# Minibinder design against an HPt domain-containing protein

The target is an HPt domain-containing protein from Hansschlegelia plantiphila.

Target sequence: MMSDTSDHGAARARLSDSIAGIRARFVEGFAERAHELSALAREAGQPDGASARQTLRLKLHNLVGSAPTIGLPALGLRITQIEAALASAPPGSLDARLANRLAGEIEALAQDRNVLRQSNQ

Starting binder sequence: MTKEEIIEEFTKTLKELRKLSPVFGLEKYSDDELEELAEKVYEEFKDDIDDDQDPDDLVIKVLRFLMELKQ

Computed backbone of the complex, before any changes:
Amino acid sequence: MMSDTSDHGAARARLSDSIAGIRARFVEGFAERAHELSALAREAGQPDGASARQTLRLKLHNLVGSAPTIGLPALGLRITQIEAALASAPPGSLDARLANRLAGEIEALAQDRNVLRQSNQ
Amino acid sequence: MTKEEIIEEFTKTLKELRKLSPVFGLEKYSDDELEELAEKVYEEFKDDIDDDQDPDDLVIKVLRFLMELKQ
């Protein structure tokens, strides 16, 4: 009994430490990733921007799944909102005003300490 | 990375998770069975794998897959 309880607690602690390492590297690199996504959003607003829009959609969709998995659910929620705005726009390249707004929202995520903090729950 | 290399990285990740935690029920899996599971992870995510694949992103995909199975 005590051995089993200790083994499960130690194993859970090791898994948590591994996820924390992935989260730390993700957070450290997020500003660069946000710059790339923001550039894709502005490119999606150009007349021939449909391809960039599709690439942005894929990358946002991946982040929606990844962020909560590594303990950043607030970031995941914010990315979900951006993905929804992207999905609601008419087909083809984005309207330029919308593209610039989404680019700004993405860059703002890199500066938002609340979305890049581990959930304490 | 090729399909085979990605599946190899998923298999390595599954072997590490088998050692780290009983939470996912992997302790009963042989190495061959983990490779079969890694192939399923590949099929789930093959359309979402980026050209500039970060190794951490591959680990996250395995975790996402296992968390969905746990439900």

All structures here, and every gain, loss or tie in binding, are computed rather than measured.

## Variant 1

The Ile60→Thr + Arg64→Met variant's predicted grip on the target is far looser than that of the starting design, which remains the reference. In the binder's third helix, Ile60 originally sits against target Ile22, Ser66, Thr69 and Ile70, while Arg64 lies along target Gly65 and Thr69. The variant cannot be placed reliably on the target. A smaller, polar threonine may suit the partly hydrophobic patch poorly, but neither replacement is isolated.

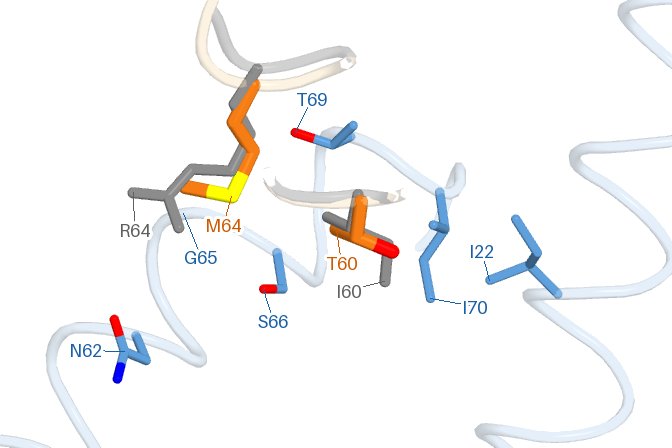
Ile60→Thr + Arg64→Met overlaid on the reference pose, with old side chains gray, new ones orange and target residues, including Ile22, Thr69 and Ile70, blue. Dashes in these pictures mark polar contacts in a single prediction; only those that persist from model to model count as bonds in the text.

## Variant 2

With Leu20→Ile + Asp48→Tyr, predicted affinity improves, and this design becomes the reference. Binder Ile20 keeps leucine's contact with target Arg14 and adds a backbone hydrogen bond to it. Where binder Asp48 rested only on target Leu58, Tyr48 also reaches His61 and makes a backbone hydrogen bond to Asn62. Binder Val23 gains contact with target Leu15. The aromatic ring plausibly offers a broader packing surface, though either replacement could supply the gain.

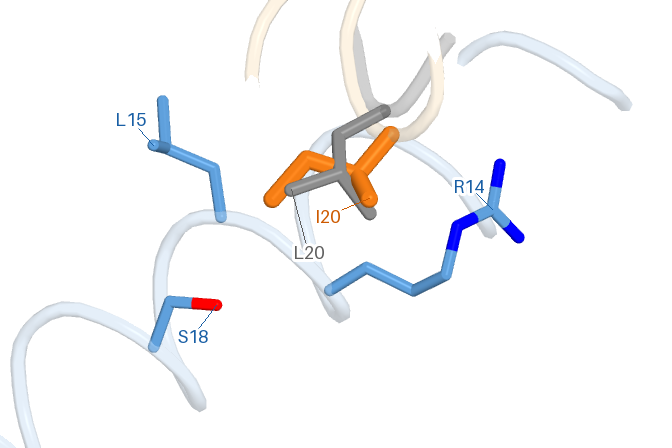
Leu20→Ile beside target Arg14, Leu15 and Ser18.

## Variant 3

Modelled engagement of the target by the Tyr48→Asp + Arg64→Lys + Met67→Phe variant wanes sharply, so the reference stands. The binder gives up the ring that lay against target Leu58 and His61, and both Arg64 and Met67 had leaned on target Thr69. Losing the tyrosine may contribute, but there is no dependable model of the complex from which to read new contacts.

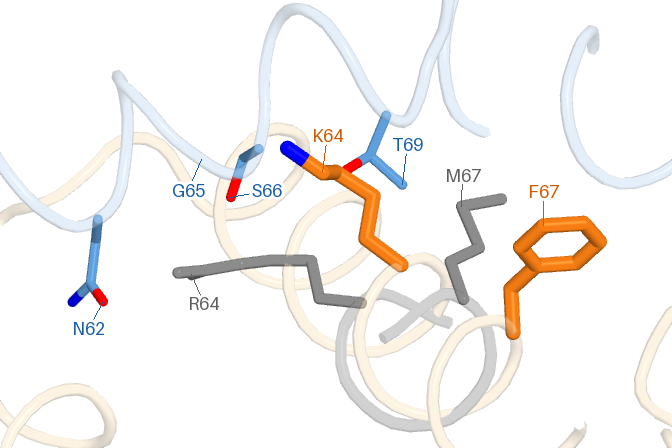
Arg64→Lys + Met67→Phe overlaid on the reference pose, near target Gly65, Ser66 and Thr69.

## Variant 4

Bearing Lys19→Met + Val59→Ser, the binder is predicted to bind much less strongly, and both replacements are dropped. In the reference, binder Lys19 only grazes target Arg14, and binder Val59 meets target Ile22. The variant's position on the target is uncertain. A hydroxyl beside that hydrophobic isoleucine could be costly, as could removing a charge from the binder's first helix.

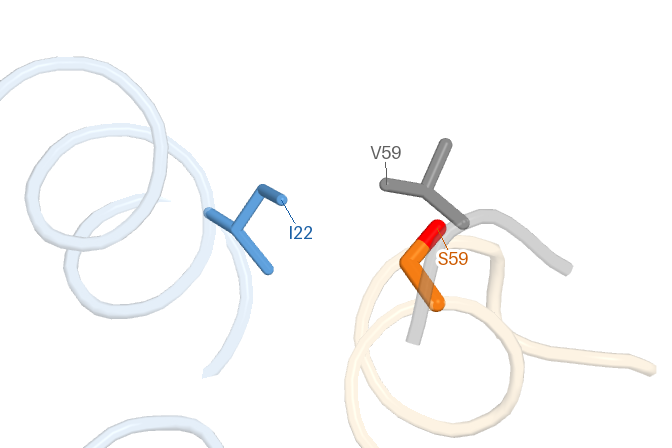
Val59→Ser overlaid on the reference pose, beside target Ile22.

## Variant 5

With the reference as the baseline, Phe24→Leu + Asp57→Phe + Ile60→Leu greatly lowers predicted affinity and is not kept. Three contacts are at stake: binder Phe24 against target Leu15, the salt bridge from binder Asp57 to target Arg33, and binder Ile60 in the patch around target Ile22 and Ile70. Phenylalanine cannot form that salt bridge, but no trustworthy bound arrangement emerges, and the damage cannot be apportioned.

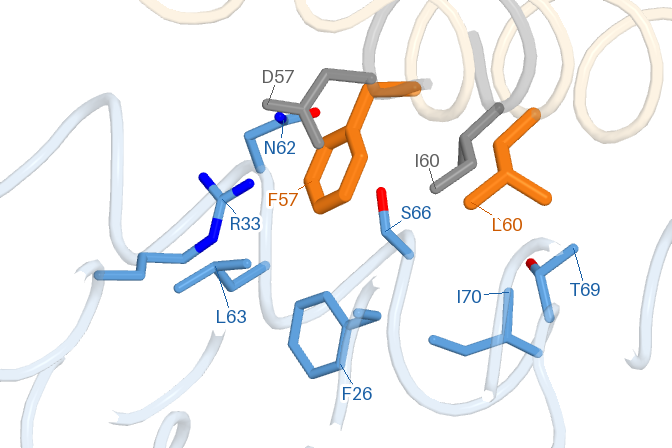
Asp57→Phe + Ile60→Leu near target Phe26, Arg33, Ser66 and Ile70.

## Variant 6

The Lys61→Gln variant's computed grip on the target is tighter than before, making it the new reference. At this position in the binder's third helix, both side chains only brush target Asn62, so the contacts do not explain the gain. One possibility is that shedding a positive charge helps against a target face carrying several arginines and a lysine.

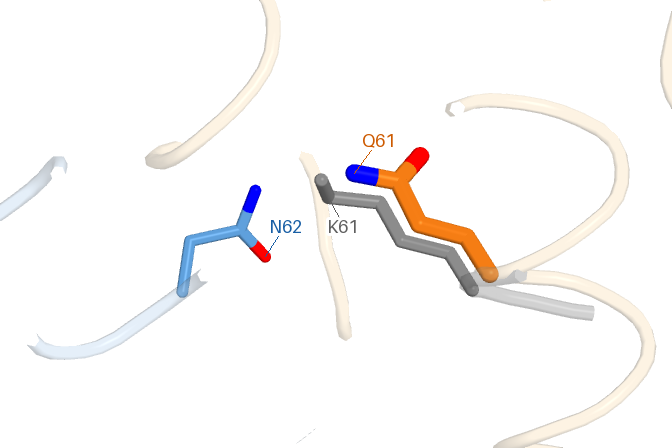
Lys61→Gln beside target Asn62.

## Variant 7

With Tyr48→Leu + Asp56→Tyr, predicted affinity worsens greatly, and the reference is retained. There, binder Tyr48 covers target Leu58, His61 and Asn62, while binder Asp56 touches target Ile22 and forms a salt bridge with Arg25. The variant finds no well-defined docking position. Losing the ring at one site or the charge at the other could each be responsible.

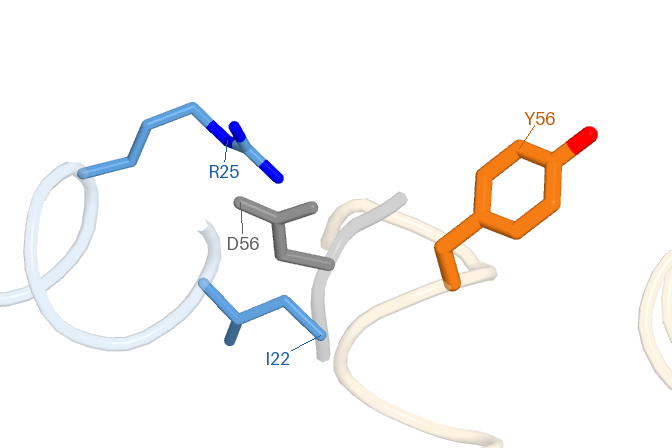
Asp56→Tyr overlaid on the reference pose, beside target Ile22 and Arg25.

## Variant 8

Predicted engagement by the Ile20→Glu + Val59→Leu variant falls steeply, and it is set aside. Binder Glu20 forms a salt bridge with target Arg14 in place of isoleucine's backbone hydrogen bond. Binder Leu59 contacts target Ile22, just as valine did. A new charge pair is thus no guarantee of improvement: it may not repay the lost backbone bond, or the larger leucine may fit less well.

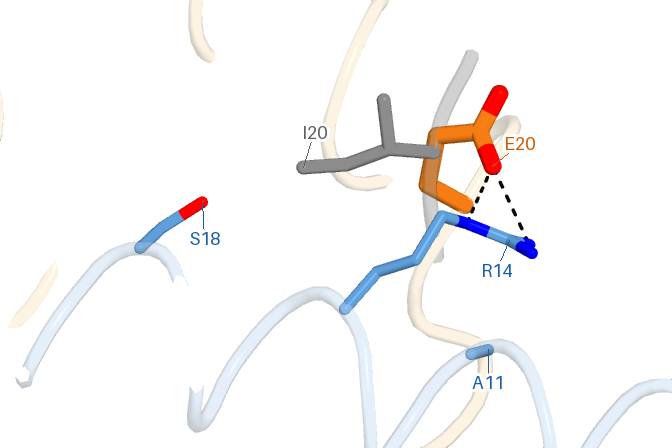
Ile20→Glu near target Ala11, Arg14 and Ser18.

## Variant 9

Bearing Ser21→Thr + Pro22→Thr + Val59→Ala, the binder is expected to bind more strongly and takes over as the reference. Binder Ser21 hardly reached target Ala11 and Leu15, whereas Thr21 nestles against both and hydrogen-bonds to the Ala11 backbone. The other replacements reduce contact, leaving binder Thr22 just skimming target Ala11 and binder Ala59 just skimming target Ile22.

Elsewhere, binder Val23 gains contact with target Arg12, and binder Asp52 gains a salt bridge to target Lys59. At target Asn62, binder Tyr48 trades packing for a backbone hydrogen bond, and binder Arg64 loses its hydrogen bonds. Thr21, with a methyl for packing and a hydroxyl for bonding, is a plausible contributor, but its effect is not isolated.

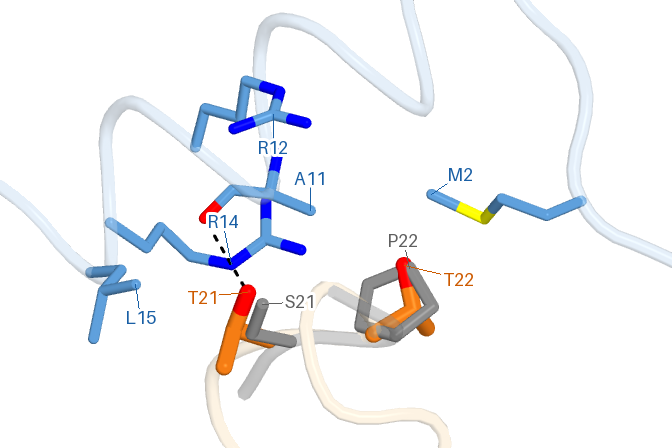
Ser21→Thr + Pro22→Thr near target Ala11, Arg12, Arg14 and Leu15.

## Variant 10

Relative to the reference, Ile20→Asn + Ile49→Met + Ile60→Trp + Arg64→Gly lowers computed affinity by a wide margin and is discarded. Binder Ile49 had no stable target contact, but the other three residues met target Arg14 or the patch around Thr69. No reliable complex is predicted. Tryptophan may be too bulky for the space Ile60 fills, and glycine may destabilize the binder's third helix.

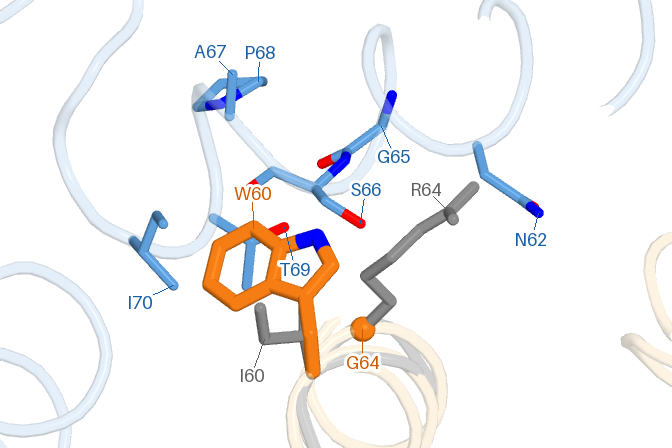
Ile60→Trp + Arg64→Gly overlaid on the reference pose, near target Gly65, Ser66, Thr69 and Ile70.

## Variant 11

The Asp56→Tyr variant's modelled grip is far looser than before, so aspartate stays. Binder Tyr56 lies against target Ile22 and Arg25, but the salt bridge to Arg25 is gone. Binder Asp52 also loses its salt bridge to target Lys59. At target Asn62, binder Tyr48 returns from backbone bonding to packing, and binder Arg64 regains its hydrogen bonds. This lone replacement suggests that aromatic packing is a poor substitute for the charge at position 56.

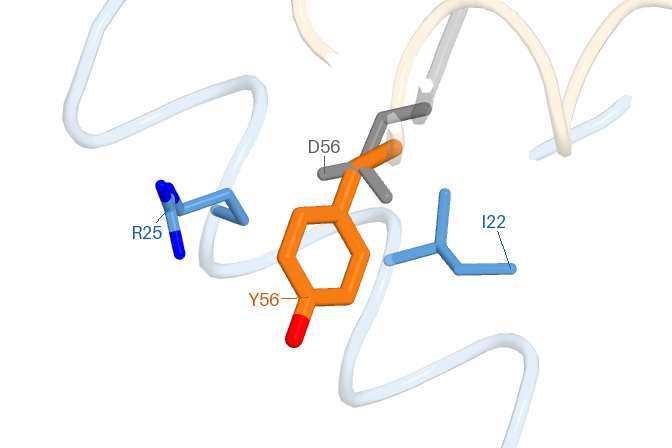
Asp56→Tyr beside target Ile22 and Arg25.

## Variant 12

With Ile6→Val + Glu9→Gln + Asp50→Glu + Asp54→Thr, predicted affinity improves, and all four enter the reference. Binder Glu50 keeps aspartate's salt bridge to target Lys59, and adds packing against target Leu58 and Lys59 and a hydrogen bond to Asn62. Its extra methylene plausibly provides the reach. Binder positions 6, 9 and 54 have no lasting target contact before or after, although they could contribute through the fold or overall charge.

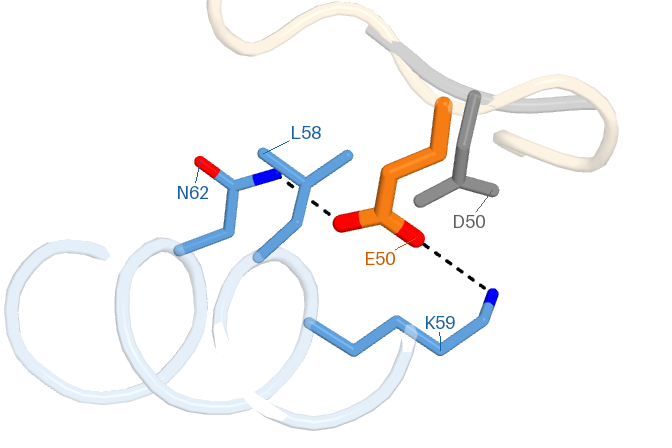
Asp50→Glu near target Leu58, Lys59 and Asn62.

## Variant 13

Computed engagement by the Asp56→Ala variant wanes, and the reference is unchanged. Binder Ala56 has no salt bridge to target Arg25 and scarcely reaches target Ile22, which aspartate rested against. Alanine and tyrosine both fall short here, supporting the inference that the carboxylate matters. The milder loss with alanine may mean that tyrosine's bulk carries an additional cost.

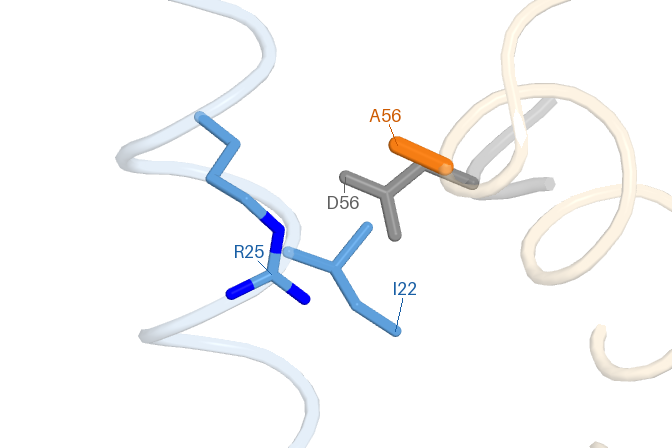
Asp56→Ala beside target Ile22 and Arg25.

## Variant 14

Bearing Arg64→Asn, the binder is predicted to bind with about the same strength, and the reference keeps arginine. Binder Arg64 stretches across target Gly65 and Thr69, whereas the shorter Asn64 hydrogen-bonds to Thr69. One interaction appears to offset the other, so this position seems not to require a positive charge.

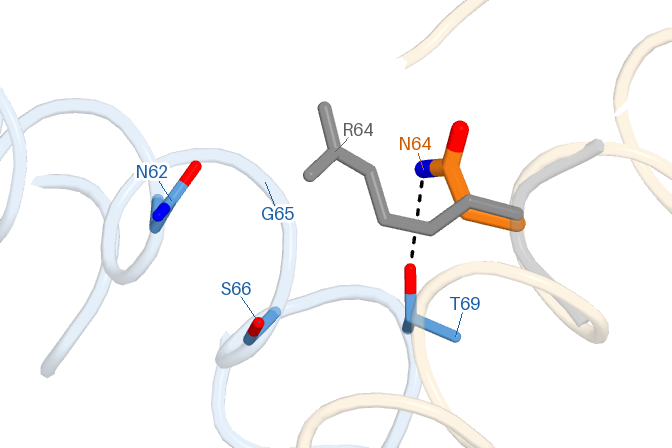
Arg64→Asn near target Asn62, Gly65, Ser66 and Thr69.

## Variant 15

Against the reference, Val23→Phe + Ile60→Leu + Leu63→Phe + Arg64→Ser sharply lowers predicted affinity and is not carried forward. Binder Phe63 settles against target Ile19, Ile22 and Thr69, which leucine only grazed, but the other sites lose contacts. Binder Phe23 keeps target Leu15 and loses Arg12, while binder Leu60 keeps target Ile22, Ser66 and Ile70 and loses Thr69.

Binder Ser64 retains only a faint touch on target Thr69, and the unchanged binder Met67 no longer rests on it. Weaker packing around that threonine may outweigh the new ring's contacts, though no single replacement can be blamed.

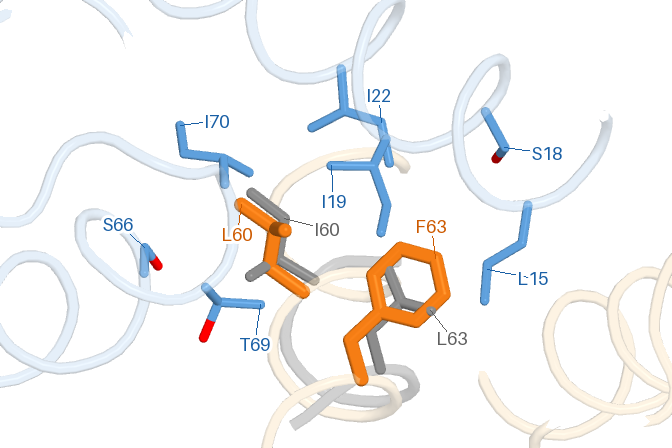
Ile60→Leu + Leu63→Phe near target Ile19, Ile22, Thr69 and Ile70.

## Variant 16

The Thr13→Ser + Val41→Ile + Asp47→Asn + Met67→Lys variant's predicted grip is about as tight as before, and the reference stays. Binder positions 13 and 41 make no persistent target contact, and position 47 only brushes target Leu58 in either form. Binder Lys67 exchanges methionine's packing against target Thr69 for a hydrogen bond to its backbone, apparently an even trade unless the other replacements mask a difference.

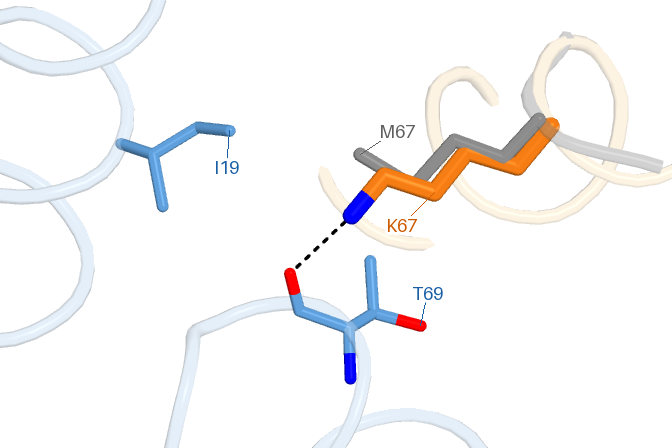
Met67→Lys near target Ile19 and Thr69.

## Variant 17

With Ile20→Val + Phe24→Ala + Ile49→Gly, modelled affinity worsens greatly, and none is kept. Binder Val20 meets target Ala11 and Leu15, giving up isoleucine's packing and backbone hydrogen bond at Arg14. Binder Ala24 loses the ring's contact with target Leu15, and binder Gly49 loses a marginal touch on target Leu58.

Binder Thr21 also loses its hold on target Ala11 and Leu15, which suggests that this whole stretch shifts. New contacts from binder Tyr48 and Arg64 to target Asn62 do not appear to compensate.

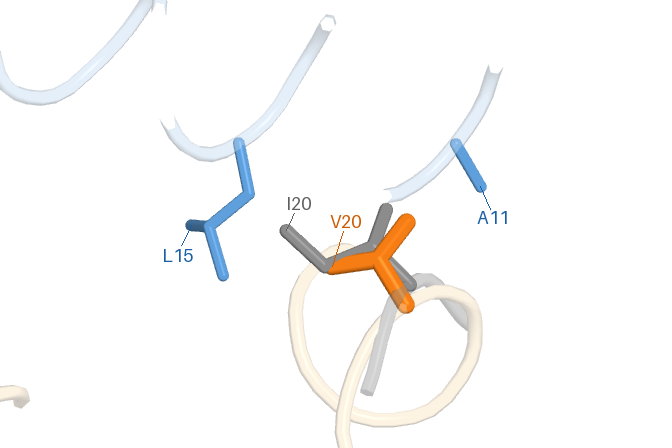
Ile20→Val near target Ala11 and Leu15, with the previous binder overlaid on the new pose.

## Final design and what the predictions favor

The best design overall is variant 12, which also carries the replacements from variants 2, 6 and 9. It is predicted to bind far better than the starting design, and its interface is modelled with confidence.

Final binder sequence: MTKEEVIEQFTKTLKELRKITTVFGLEKYSDDELEELAEKVYEEFKDYIEDDQTPDDLAIQVLRFLMELKQ

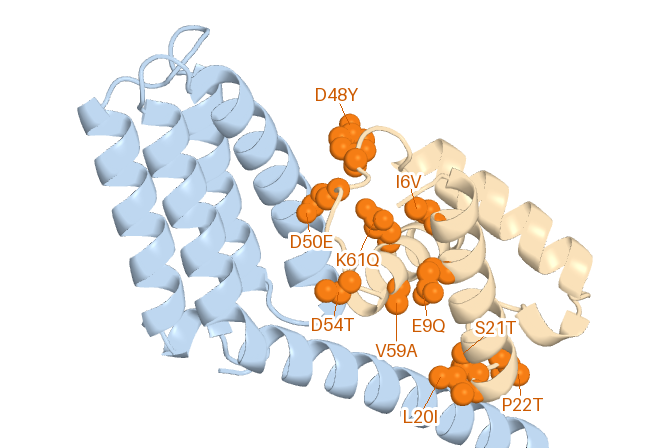
The final complex, with the target pale blue, the binder pale orange and side chains that differ from the start as orange spheres.

The predictions favor acidic binder residues opposite three of the target's positive charges: Asp56 at target Arg25, Asp57 at target Arg33, and Glu50 and Asp52 at target Lys59, although Asp52 also lies near the like-charged target Glu36. Asp56 has the clearest support, from single replacements. At binder position 61, neutral glutamine is preferred to lysine.

For packing, they favor branched Ile20, Thr21 and Val23 and aromatic Phe24 on the binder, facing the target helix from Ala11 to Leu15 and secured by hydrogen bonds involving the backbone. They also favor an aromatic binder Tyr48 against target Leu58 and His61, and a branched, hydrophobic binder Ile60 against target Ile22, Ser66, Thr69 and Ile70. These preferences are less certain because they come from combined replacements. The binder has some latitude elsewhere, accepting alanine at 59, asparagine at 64 and lysine at 67.

Above all, the predictions advise against removing the binder's acid at 56. They also disfavor every tested combination that replaces binder Ile20, Phe24, Tyr48 or Ile60, even where it creates a new salt bridge or extra aromatic packing.